# Substitutions in a minibinder against a Bacteroidota dehydratase

Target, a dehydratase from Bacteroidota: MILKDFTEFKTLLGTTLEPTPWLQVEQKMIDHFAAATKDYQWIHVDQERAKLESPYKSTIAHGFLSIALIPKFLNDALVVSSLKMGYNYGLEEVRFPHPVVEGSFLRGLVHIESAEDQKFNSLKIVWKVTIEIKGVRKPACVARMITIVYE

Starting binder: SEVIEEDGMKLIIEKDEDGDMDIVIITPSGDEYILFIDPRGNVYLRVEGDHINYDELLELLKVAYKYLKKNGLEKAAEEVLAMIEGLERR

In silico complex, binder last:
């Protein structure tokens, strides 16, 4: 969905946007995240050990990889053409109800909870985000994501 | 689990050992929506399809709201009411 400006964006307050396209989480992506964060725990990166010793019989993605994907899912769900820049201000109420097994498909379901005008033509947006796993009832991640964006 | 039929909707209510609750709502068209409710009463929508029928969503949220209020789940009811109000404002 592509919107013109903050005025048009505000017409969507309190609504849930259409689901984003599915993204497959493969071992290569998990390995890159492990390298970036220095979190090489065997449950994430050692496929042979995980196949034998993990309760999931596979490696799993880092929980924080799901958080790191939130900006991608926000951008897939909605673009505001007038936006010049933005940054992540905070996260609230983050939970990881179900692990992301290697090879799983994720998507975002984005709800626009609130938007507050601030100084310098900025907007503080609270997003409620559900990261779904294809074929799994429980979500990978639920969170309130807080962004500050400028026109 | 608890099964309820209301206004042509079938609600399947499940609560797990972690205190999470799912309200699975099957609409007359056969579409399935899930409200995931955490122990603090935060509500997160899930959809089984690739599209949202917003008229159907509004009606199922009204049914879910009635259930939540009747059962004293006030925080979750407030969040669902906010979702209803957002849809009706459009």
């Amino acid at each position: 969905m592509i919107l013109k400006d903050f005025t048009e964006f505000k017409t969507l307050l309190g609504t849930t946007l259409e689901p984003t396209p599915w993204l497959q989480v493969e071992q290569k992506m998990i390995d890159h995240f492990a390298a970036a964060t220095k979190d090489y725990q065997w449950i994430h990166v050692d496929q042979e050990r995980a196949k034998l010793e993990s309760p999931y019989k596979s490696t799993i993605a880092h929980g924080f990889l799901s958080i790191a994907l939130i900006p991608k899912f926000l951008n897939d769900a909605l673009v505001v053409s007038s936006l010049k820049m933005g940054y992540n201000y905070g996260l609230e109420e983050v939970r990881f109800p179900h692990p992301v097994v290697e090879g799983s498909f994720l998507r975002g379901l984005v709800h626009i909870e609130s938007a507050e005008d601030q100084k310098f033509n900025s907007l503080k947006i609270v997003w409620k985000v559900t990261i779904e796993i294809k074929g799994v009832r429980k979500p990978a991640c639920v969170a309130r994501m807080i962004t500050i964006v400028y026109e | 689990s608890e099964v309820i039929e209301e206004d042509g909707m079938k609600l399947i209510i499940e609560k797990d050992e972690d205190g999470d609750m799912d309200i699975v709502i099957i609409t007359p068209s056969g579409d399935e929506y899930i409200l995931f409710i955490d122990p603090r009463g935060n509500v997160y929508l899930r959809v089984e399809g690739d599209h949202i029928n917003y008229d159907e969503l509004l009606e199922l949220l009204k049914v879910a709201y009635k259930y939540l209020k009747k059962n004293g789940l006030e925080k979750a009811a407030e969040e669902v009411l906010a979702m209803i109000e957002g849809l009706e404002r459009r």

All structures and binding outcomes here are computed predictions, not measurements.

## Isoleucine 13 to valine

This substitution is predicted to be tolerated, with no change in rank. Neither side chain makes steady contact with the target from the binder's second strand, so the missing methyl group probably matters little. The starting design remains the current lead.

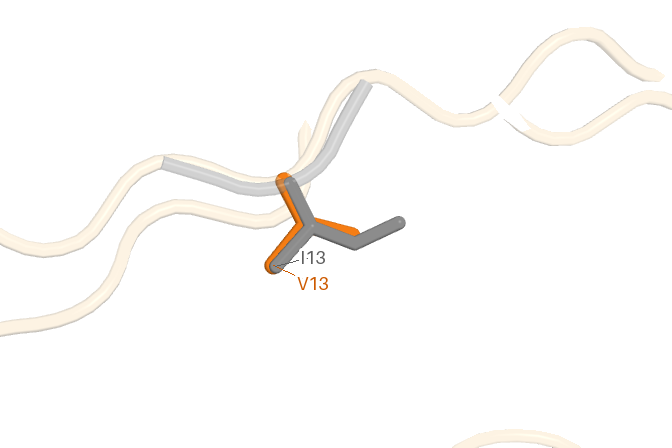
Isoleucine 13 to valine, with no target residue near enough to draw; close-ups show old side chains in gray, new ones in orange and target residues in blue. The close-ups each come from a single predicted structure, whose polar contacts are dashed; only those that persist from model to model count as bonds in the text.

## Tyrosine 44 to phenylalanine, arginine 46 to serine, glycine 49 to valine

The variant ranks higher and becomes the current lead. On the binder's fifth strand, Phe44 keeps tyrosine's packing against target Lys128 and Val142 and adds Ala143, suggesting that the ring matters more than the hydroxyl. Ser46 gives up arginine's salt bridge to target Glu132 and its reach to Thr130, Val136 and Arg137, but touches and hydrogen-bonds to Glu132. Loop residue Val49 retains the backbone hydrogen bond to target Arg107.

Elsewhere, binder Asp22 gains a salt bridge to target Lys138. No single substitution can be credited.

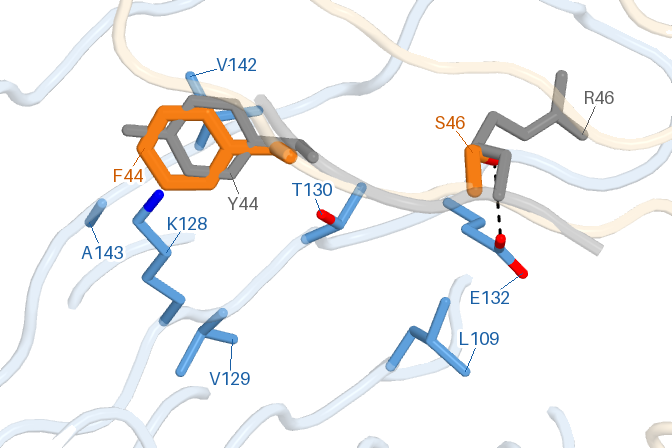
Tyrosine 44 to phenylalanine and arginine 46 to serine, with target Lys128, Thr130, Glu132, Val142 and Ala143.

## Valine 24 to tyrosine, isoleucine 52 to threonine, glycine 86 to leucine

A large predicted loss follows, and the variant is dropped. Tyr24, on the binder's third strand, loses valine's contact with target Arg137. Loop residue Thr52 keeps the backbone hydrogen bond to target Glu18 but no longer packs against Glu18 and Pro19. Leu86, in the second helix, settles against target Gly14. The lost nonpolar contacts may outweigh that addition.

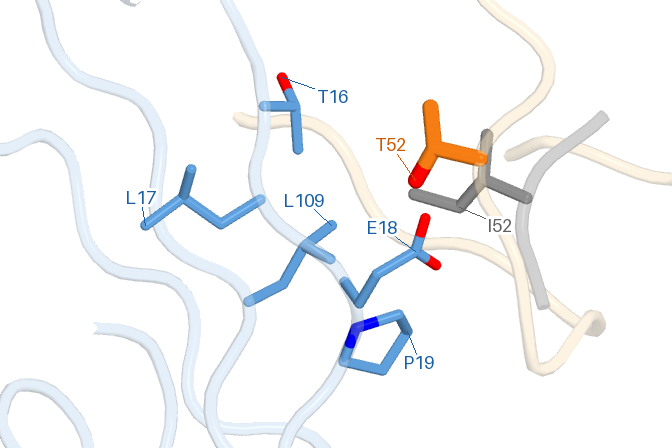
Isoleucine 52 to threonine, beside target Thr16, Glu18 and Pro19.

## Arginine 40 to phenylalanine, phenylalanine 44 to isoleucine, arginine 90 to lysine

Together these are predicted to be severely damaging, and none is kept. The binder's loop residue 40 loses its salt bridge to target Glu93, while terminal Lys90 still touches target Thr15. Ile44 contacts target Thr130 and Val142 but leaves Lys128 and Ala143. A branched side chain may cover this patch less well than a flat ring.

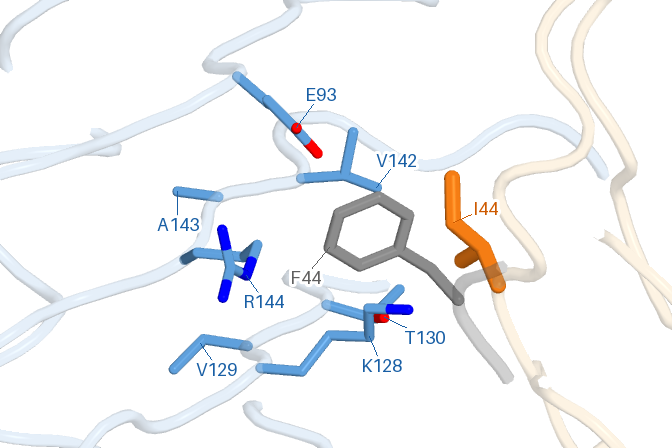
Phenylalanine 44 to isoleucine, among target Lys128, Thr130, Val142 and Ala143.

## Glutamate 5 to arginine

The rank is essentially unchanged, and the current lead stays. Neither residue steadily contacts the target from the binder's first strand, which may explain why reversing the charge is tolerated. Binder Ser46 loses its hydrogen bond to target Glu132 without evident cost.

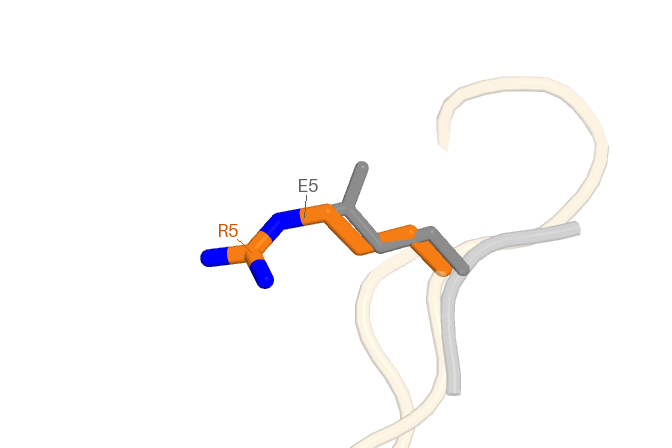
Glutamate 5 to arginine, with no target residue close enough to show.

## Aspartate 38 to tryptophan, phenylalanine 44 to isoleucine, serine 46 to tyrosine

This variant ranks far lower and is discarded. Trp38, on the binder's fourth strand, removes a negative charge near target Glu93 and packs against Arg95 and Val142. Tyr46 reaches broadly across target Thr130, Glu132 and the loop around Lys138, adding hydrogen bonds to its backbone.

Yet Ile44 again abandons target Lys128 and Ala143, and binder Phe36 leaves target Pro97 and Val142. Ile44 is a suspect common to two large predicted losses, though neither isolates it. Added contacts do not guarantee a better rank.

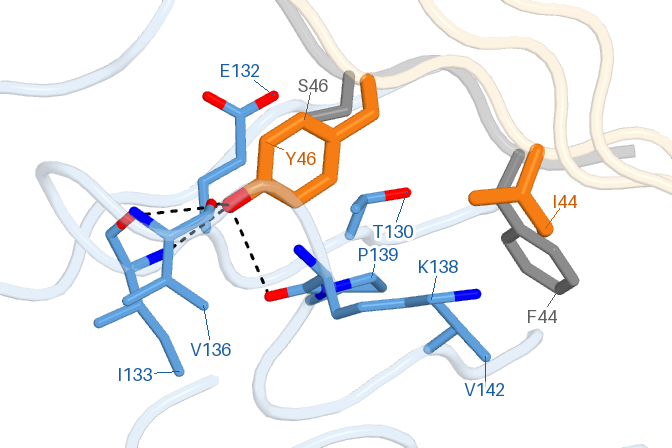
Serine 46 to tyrosine and phenylalanine 44 to isoleucine, with target Thr130, Glu132, Lys138, Pro139 and Val142.

## Leucine 87 to glutamate

This substitution is predicted to be advantageous and joins the current lead. Near the end of the binder's second helix, leucine only grazes target Gly14. Glutamate packs against target Thr15 and hydrogen-bonds to the backbone of Thr16, as binder Arg90 now also does. A polar side chain probably suits this loop because it can satisfy exposed backbone groups, which leucine cannot.

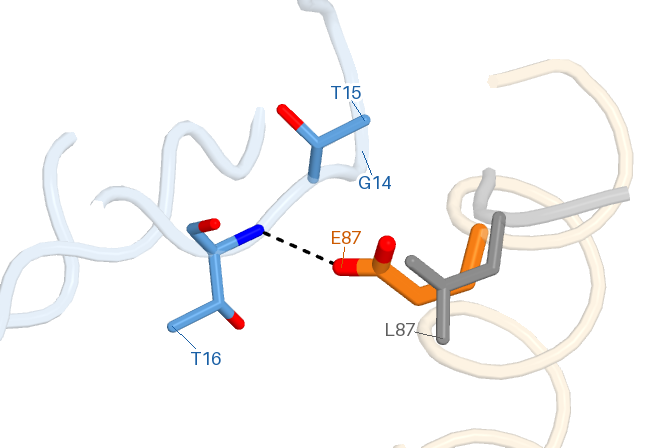
Leucine 87 to glutamate, beside target Gly14, Thr15 and Thr16.

## Tyrosine 54 to valine, glutamate 79 to lysine, arginine 90 to glutamate

The result is a predicted loss, so the current lead stands. All three binder positions lose steady contact with the target. Tyr54, in the first helix, had packed against target Glu18 and hydrogen-bonded to the Thr16 backbone, while Arg90 had engaged Thr15 and Thr16. Glu79, in the second helix, had formed salt bridges with target Lys128 and Arg144. Lysine removes a like-charge pairing with target Glu113, but is probably a poor match for those basic neighbors.

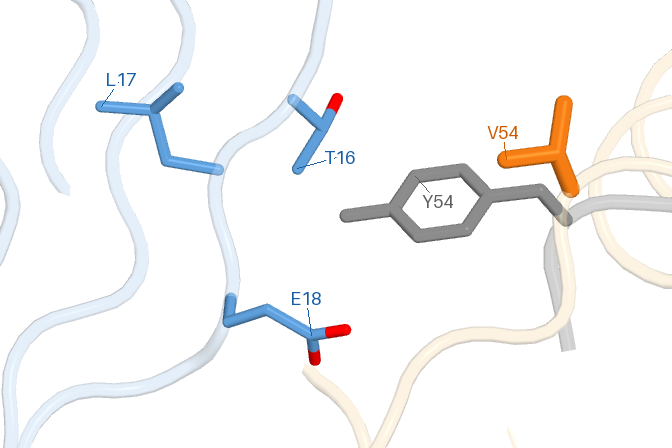
Tyrosine 54 to valine, near target Thr16, Leu17 and Glu18.

## Glutamate 32 to lysine, histidine 51 to arginine

The pair ranks level with the current lead and is not adopted. The binder's fourth strand loses the salt bridge from position 32 to target Arg137, but binder Glu14 and Asp22 pair with that arginine instead, perhaps compensating. Loop residue 51 only brushes target Glu18 in either form.

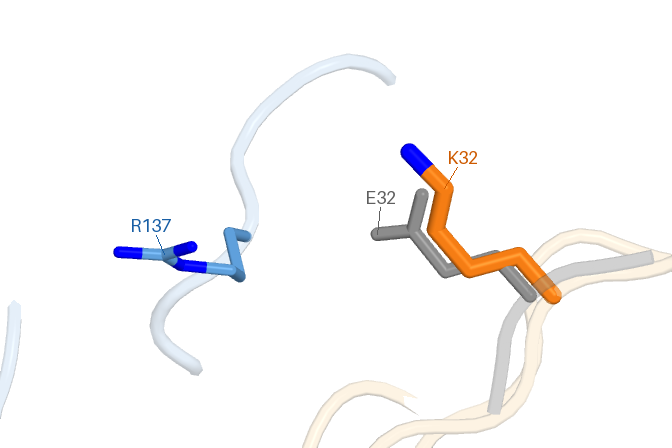
Glutamate 32 to lysine, with target Arg137.

## Leucine 45 to serine, glutamate 87 to histidine, arginine 90 to tyrosine

This combination is predicted to be damaging and is set aside. Ser45 keeps the fifth strand's backbone hydrogen bond to target Thr130 but loses the packing against Leu109. His87 preserves glutamate's contacts, while Tyr90 packs against target Leu12 and Thr15 but drops the bond to Thr16. Losing the leucine-to-leucine contact is a plausible cause, though not an isolated one.

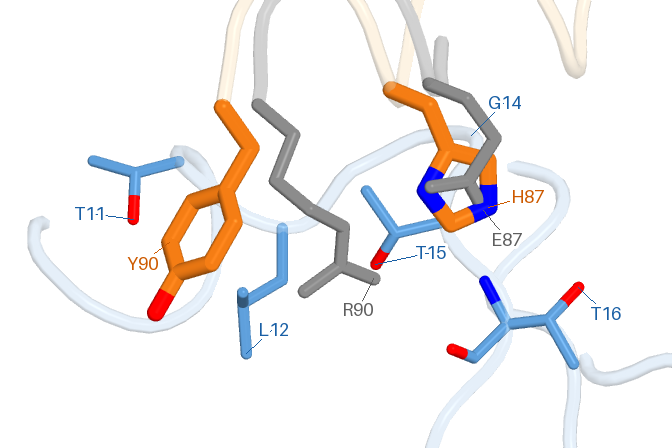
Glutamate 87 to histidine and arginine 90 to tyrosine, with target Leu12, Thr15 and Thr16.

## Valine 47 to arginine, alanine 82 to tyrosine

The variant falls far below the current lead and is dropped. Arg47 retains the fifth strand's backbone hydrogen bonds to target Arg107 and Glu132, but loses valine's contact with Leu109. A long, charged side chain may fit this nonpolar spot poorly. Tyr82, in the second helix, gains contacts with target Gly14 and Glu113, which do not rescue the variant.

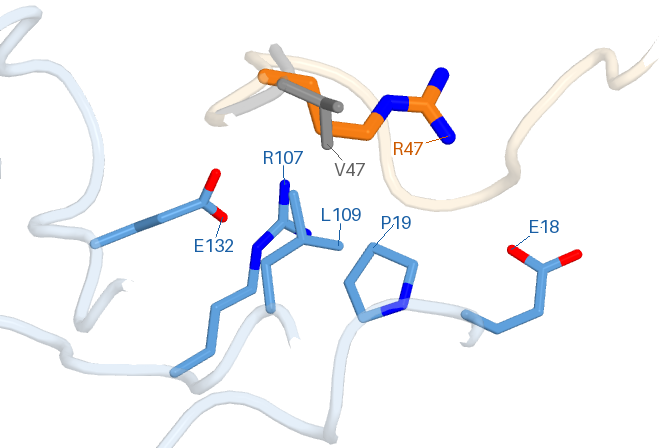
Valine 47 to arginine, among target Pro19, Arg107, Leu109 and Glu132.

## Histidine 51 to phenylalanine, isoleucine 52 to arginine

These loop substitutions bring a large predicted loss and are not kept. Phe51, like histidine, hardly reaches target Glu18. Arg52 hydrogen-bonds to the target's Thr16 backbone but gives up isoleucine's backbone bond to Glu18 and its packing on Glu18 and Pro19. Both variants with a polar residue 52 rank far lower, suggesting a preference for a nonpolar one.

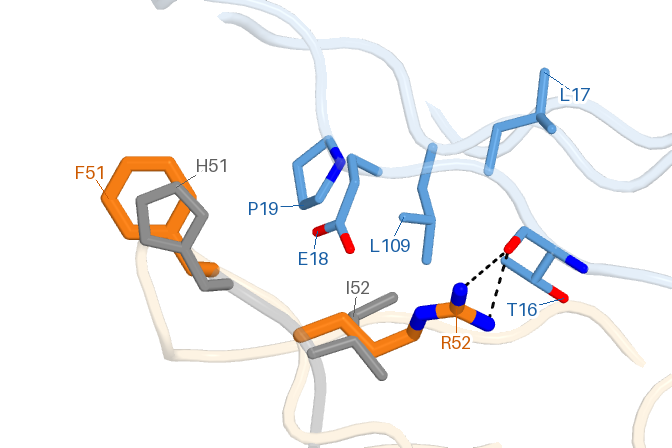
Histidine 51 to phenylalanine and isoleucine 52 to arginine, beside target Thr16, Glu18 and Pro19.

## Histidine 51 to arginine

Alone, this substitution is predicted to be tolerated, leaving the current lead in place. Arginine could pair with target Glu18, but it merely skims that residue, as histidine does. Binder Val47 gains contact with target Pro19 without moving the rank.

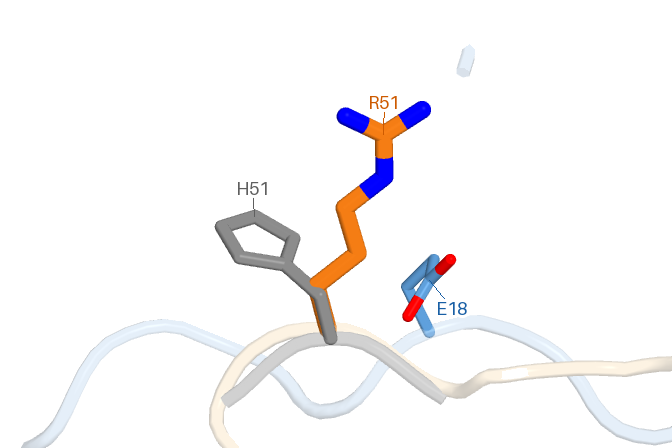
Histidine 51 to arginine, near target Glu18.

## Valine 43 to tyrosine

Tyrosine here ranks far lower and is not carried forward. The fifth strand's backbone hydrogen bond to target Lys128 survives, but binder Phe36 loses target Val142 and binder Arg40 loses its salt bridge to Glu93. The bulky ring may disturb its surroundings, though the contacts do not establish why the predicted loss is so large.

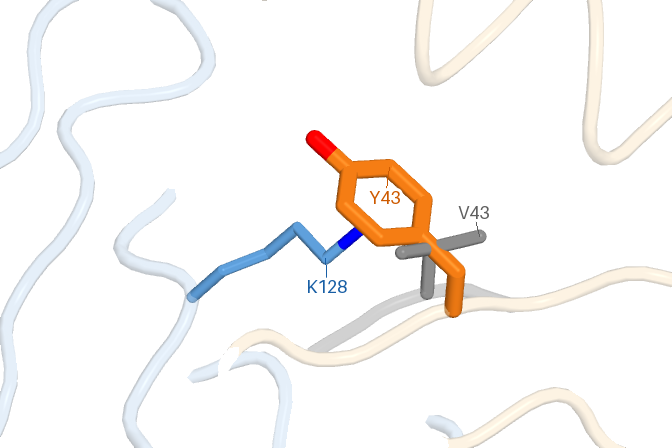
Valine 43 to tyrosine, with target Lys128.

## Phenylalanine 36 to leucine, arginine 40 to proline, valine 43 to glutamine

The rank holds about steady, and the current lead is retained. Leu36, on the binder's fourth strand, keeps target Pro139 but loses Pro97 and Val142. Pro40 cannot form the salt bridge to target Glu93, and Gln43 preserves the backbone bond to Lys128. The missing contacts thus seem dispensable, which points to ring bulk as the trouble with Tyr43.

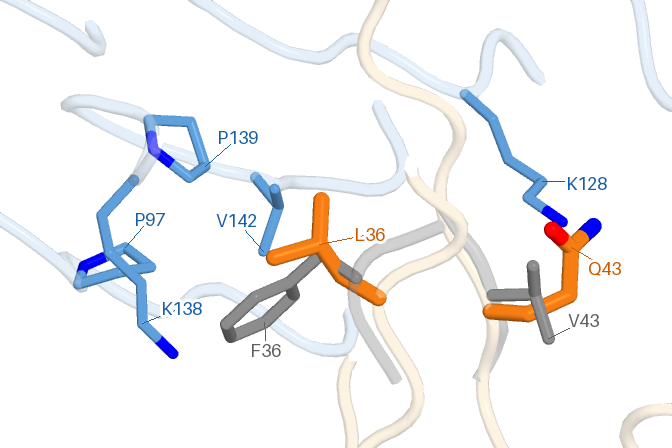
Phenylalanine 36 to leucine and valine 43 to glutamine, with target Pro97, Lys128, Pro139 and Val142.

## Isoleucine 34 to proline, phenylalanine 44 to tryptophan

This pair is predicted to be tolerated without a gain, and is not adopted. Pro34, on the binder's fourth strand, retains only slight contact with target Arg137. Trp44 keeps phenylalanine's packing partners, adds target Glu93 and hydrogen-bonds to the Ala143 backbone. The site appears to accept aromatic rings of different sizes.

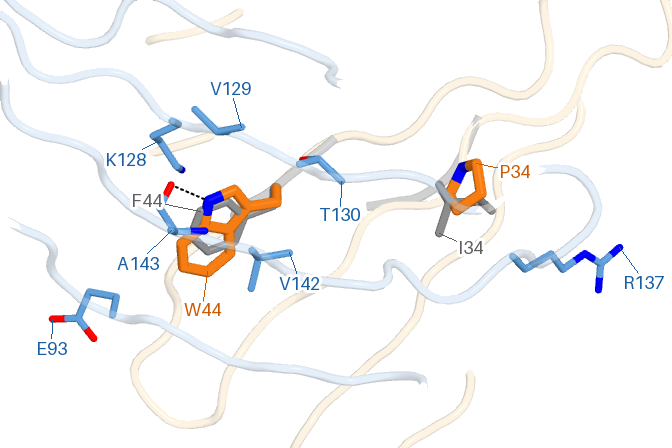
Isoleucine 34 to proline and phenylalanine 44 to tryptophan, with target Glu93, Lys128, Arg137, Val142 and Ala143.

## Aspartate 22 to leucine, glutamate 48 to aspartate

A predicted gain makes this variant the current lead. Leu22, on the binder's third strand, gives up the salt bridge to target Lys138 and only brushes Arg137 and Lys138. Loop residue 48 stays at the fringe of target Arg107. Binder Val47 gains target Pro19, but that also happens in variants of unchanged rank, so the contacts do not explain the improvement.

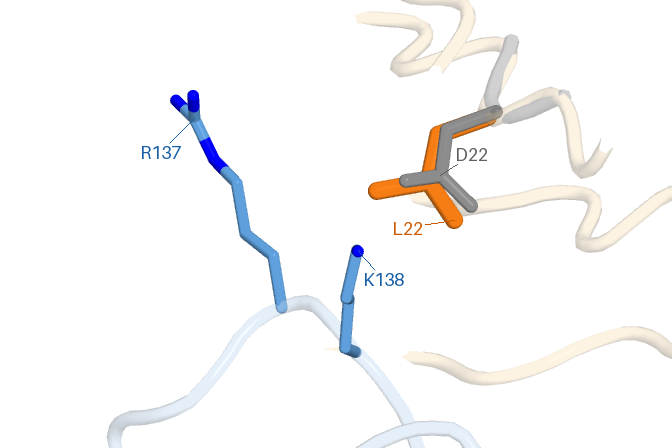
Aspartate 22 to leucine, beside target Arg137 and Lys138.

## Glutamate 14 to tyrosine

The substitution ranks about the same and is left out. From the binder's second strand, tyrosine hydrogen-bonds to target Arg137, which glutamate scarcely touches, and binder Asp38 gains a salt bridge to target Arg95. Such polar contacts may add little because they compete with water.

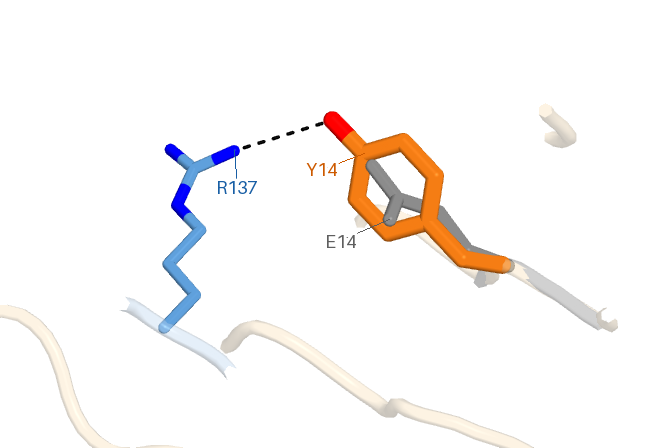
Glutamate 14 to tyrosine, with target Arg137.

## The final design

The best design carries Leu22, Phe44, Ser46, Asp48, Val49 and Glu87. It ranks far higher than the start, and its interface is predicted with confidence.

Final binder: SEVIEEDGMKLIIEKDEDGDMLIVIITPSGDEYILFIDPRGNVFLSVDVDHINYDELLELLKVAYKYLKKNGLEKAAEEVLAMIEGEERR

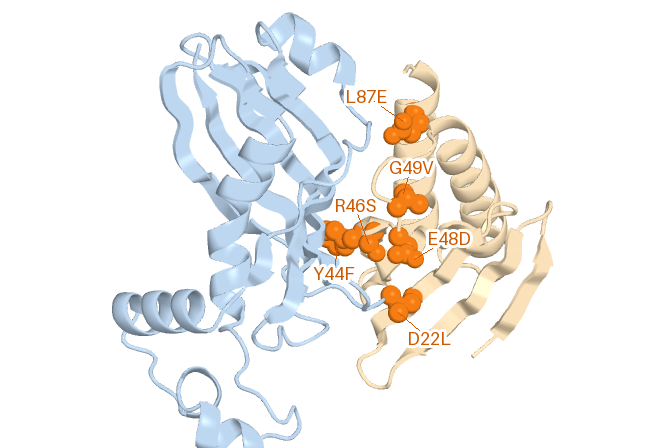
The final complex, with the target pale blue, the binder pale orange and side chains that differ from the start as orange spheres.

## What the predictions favor

The predictions favor a binder strand, residues 43 to 47, whose backbone hydrogen-bonds to target Lys128, Thr130, Glu132 and Arg107. Its side chains appear to matter too: an aromatic ring at 44 over target Lys128, Val142 and Ala143, and aliphatic residues at 45 and 47 against Leu109. A small serine suffices at 46, and nonpolar Ile52 suits target Glu18 and Pro19.

Around this core, the favored binder offers a polar residue at 87 to the backbone of target Thr16, supported by Tyr54 and Arg90, and keeps acidic Glu79 near target Lys128 and Arg144. Salt bridges from binder positions 22, 32 and 40 appear expendable.

The clearest thing to avoid is tyrosine at binder position 43. Isoleucine at 44, polar replacements at 45, 47 or 52, and the joint loss of Tyr54, Glu79 and Arg90 also look unfavorable, although each of these substitutions is seen only in combination with others.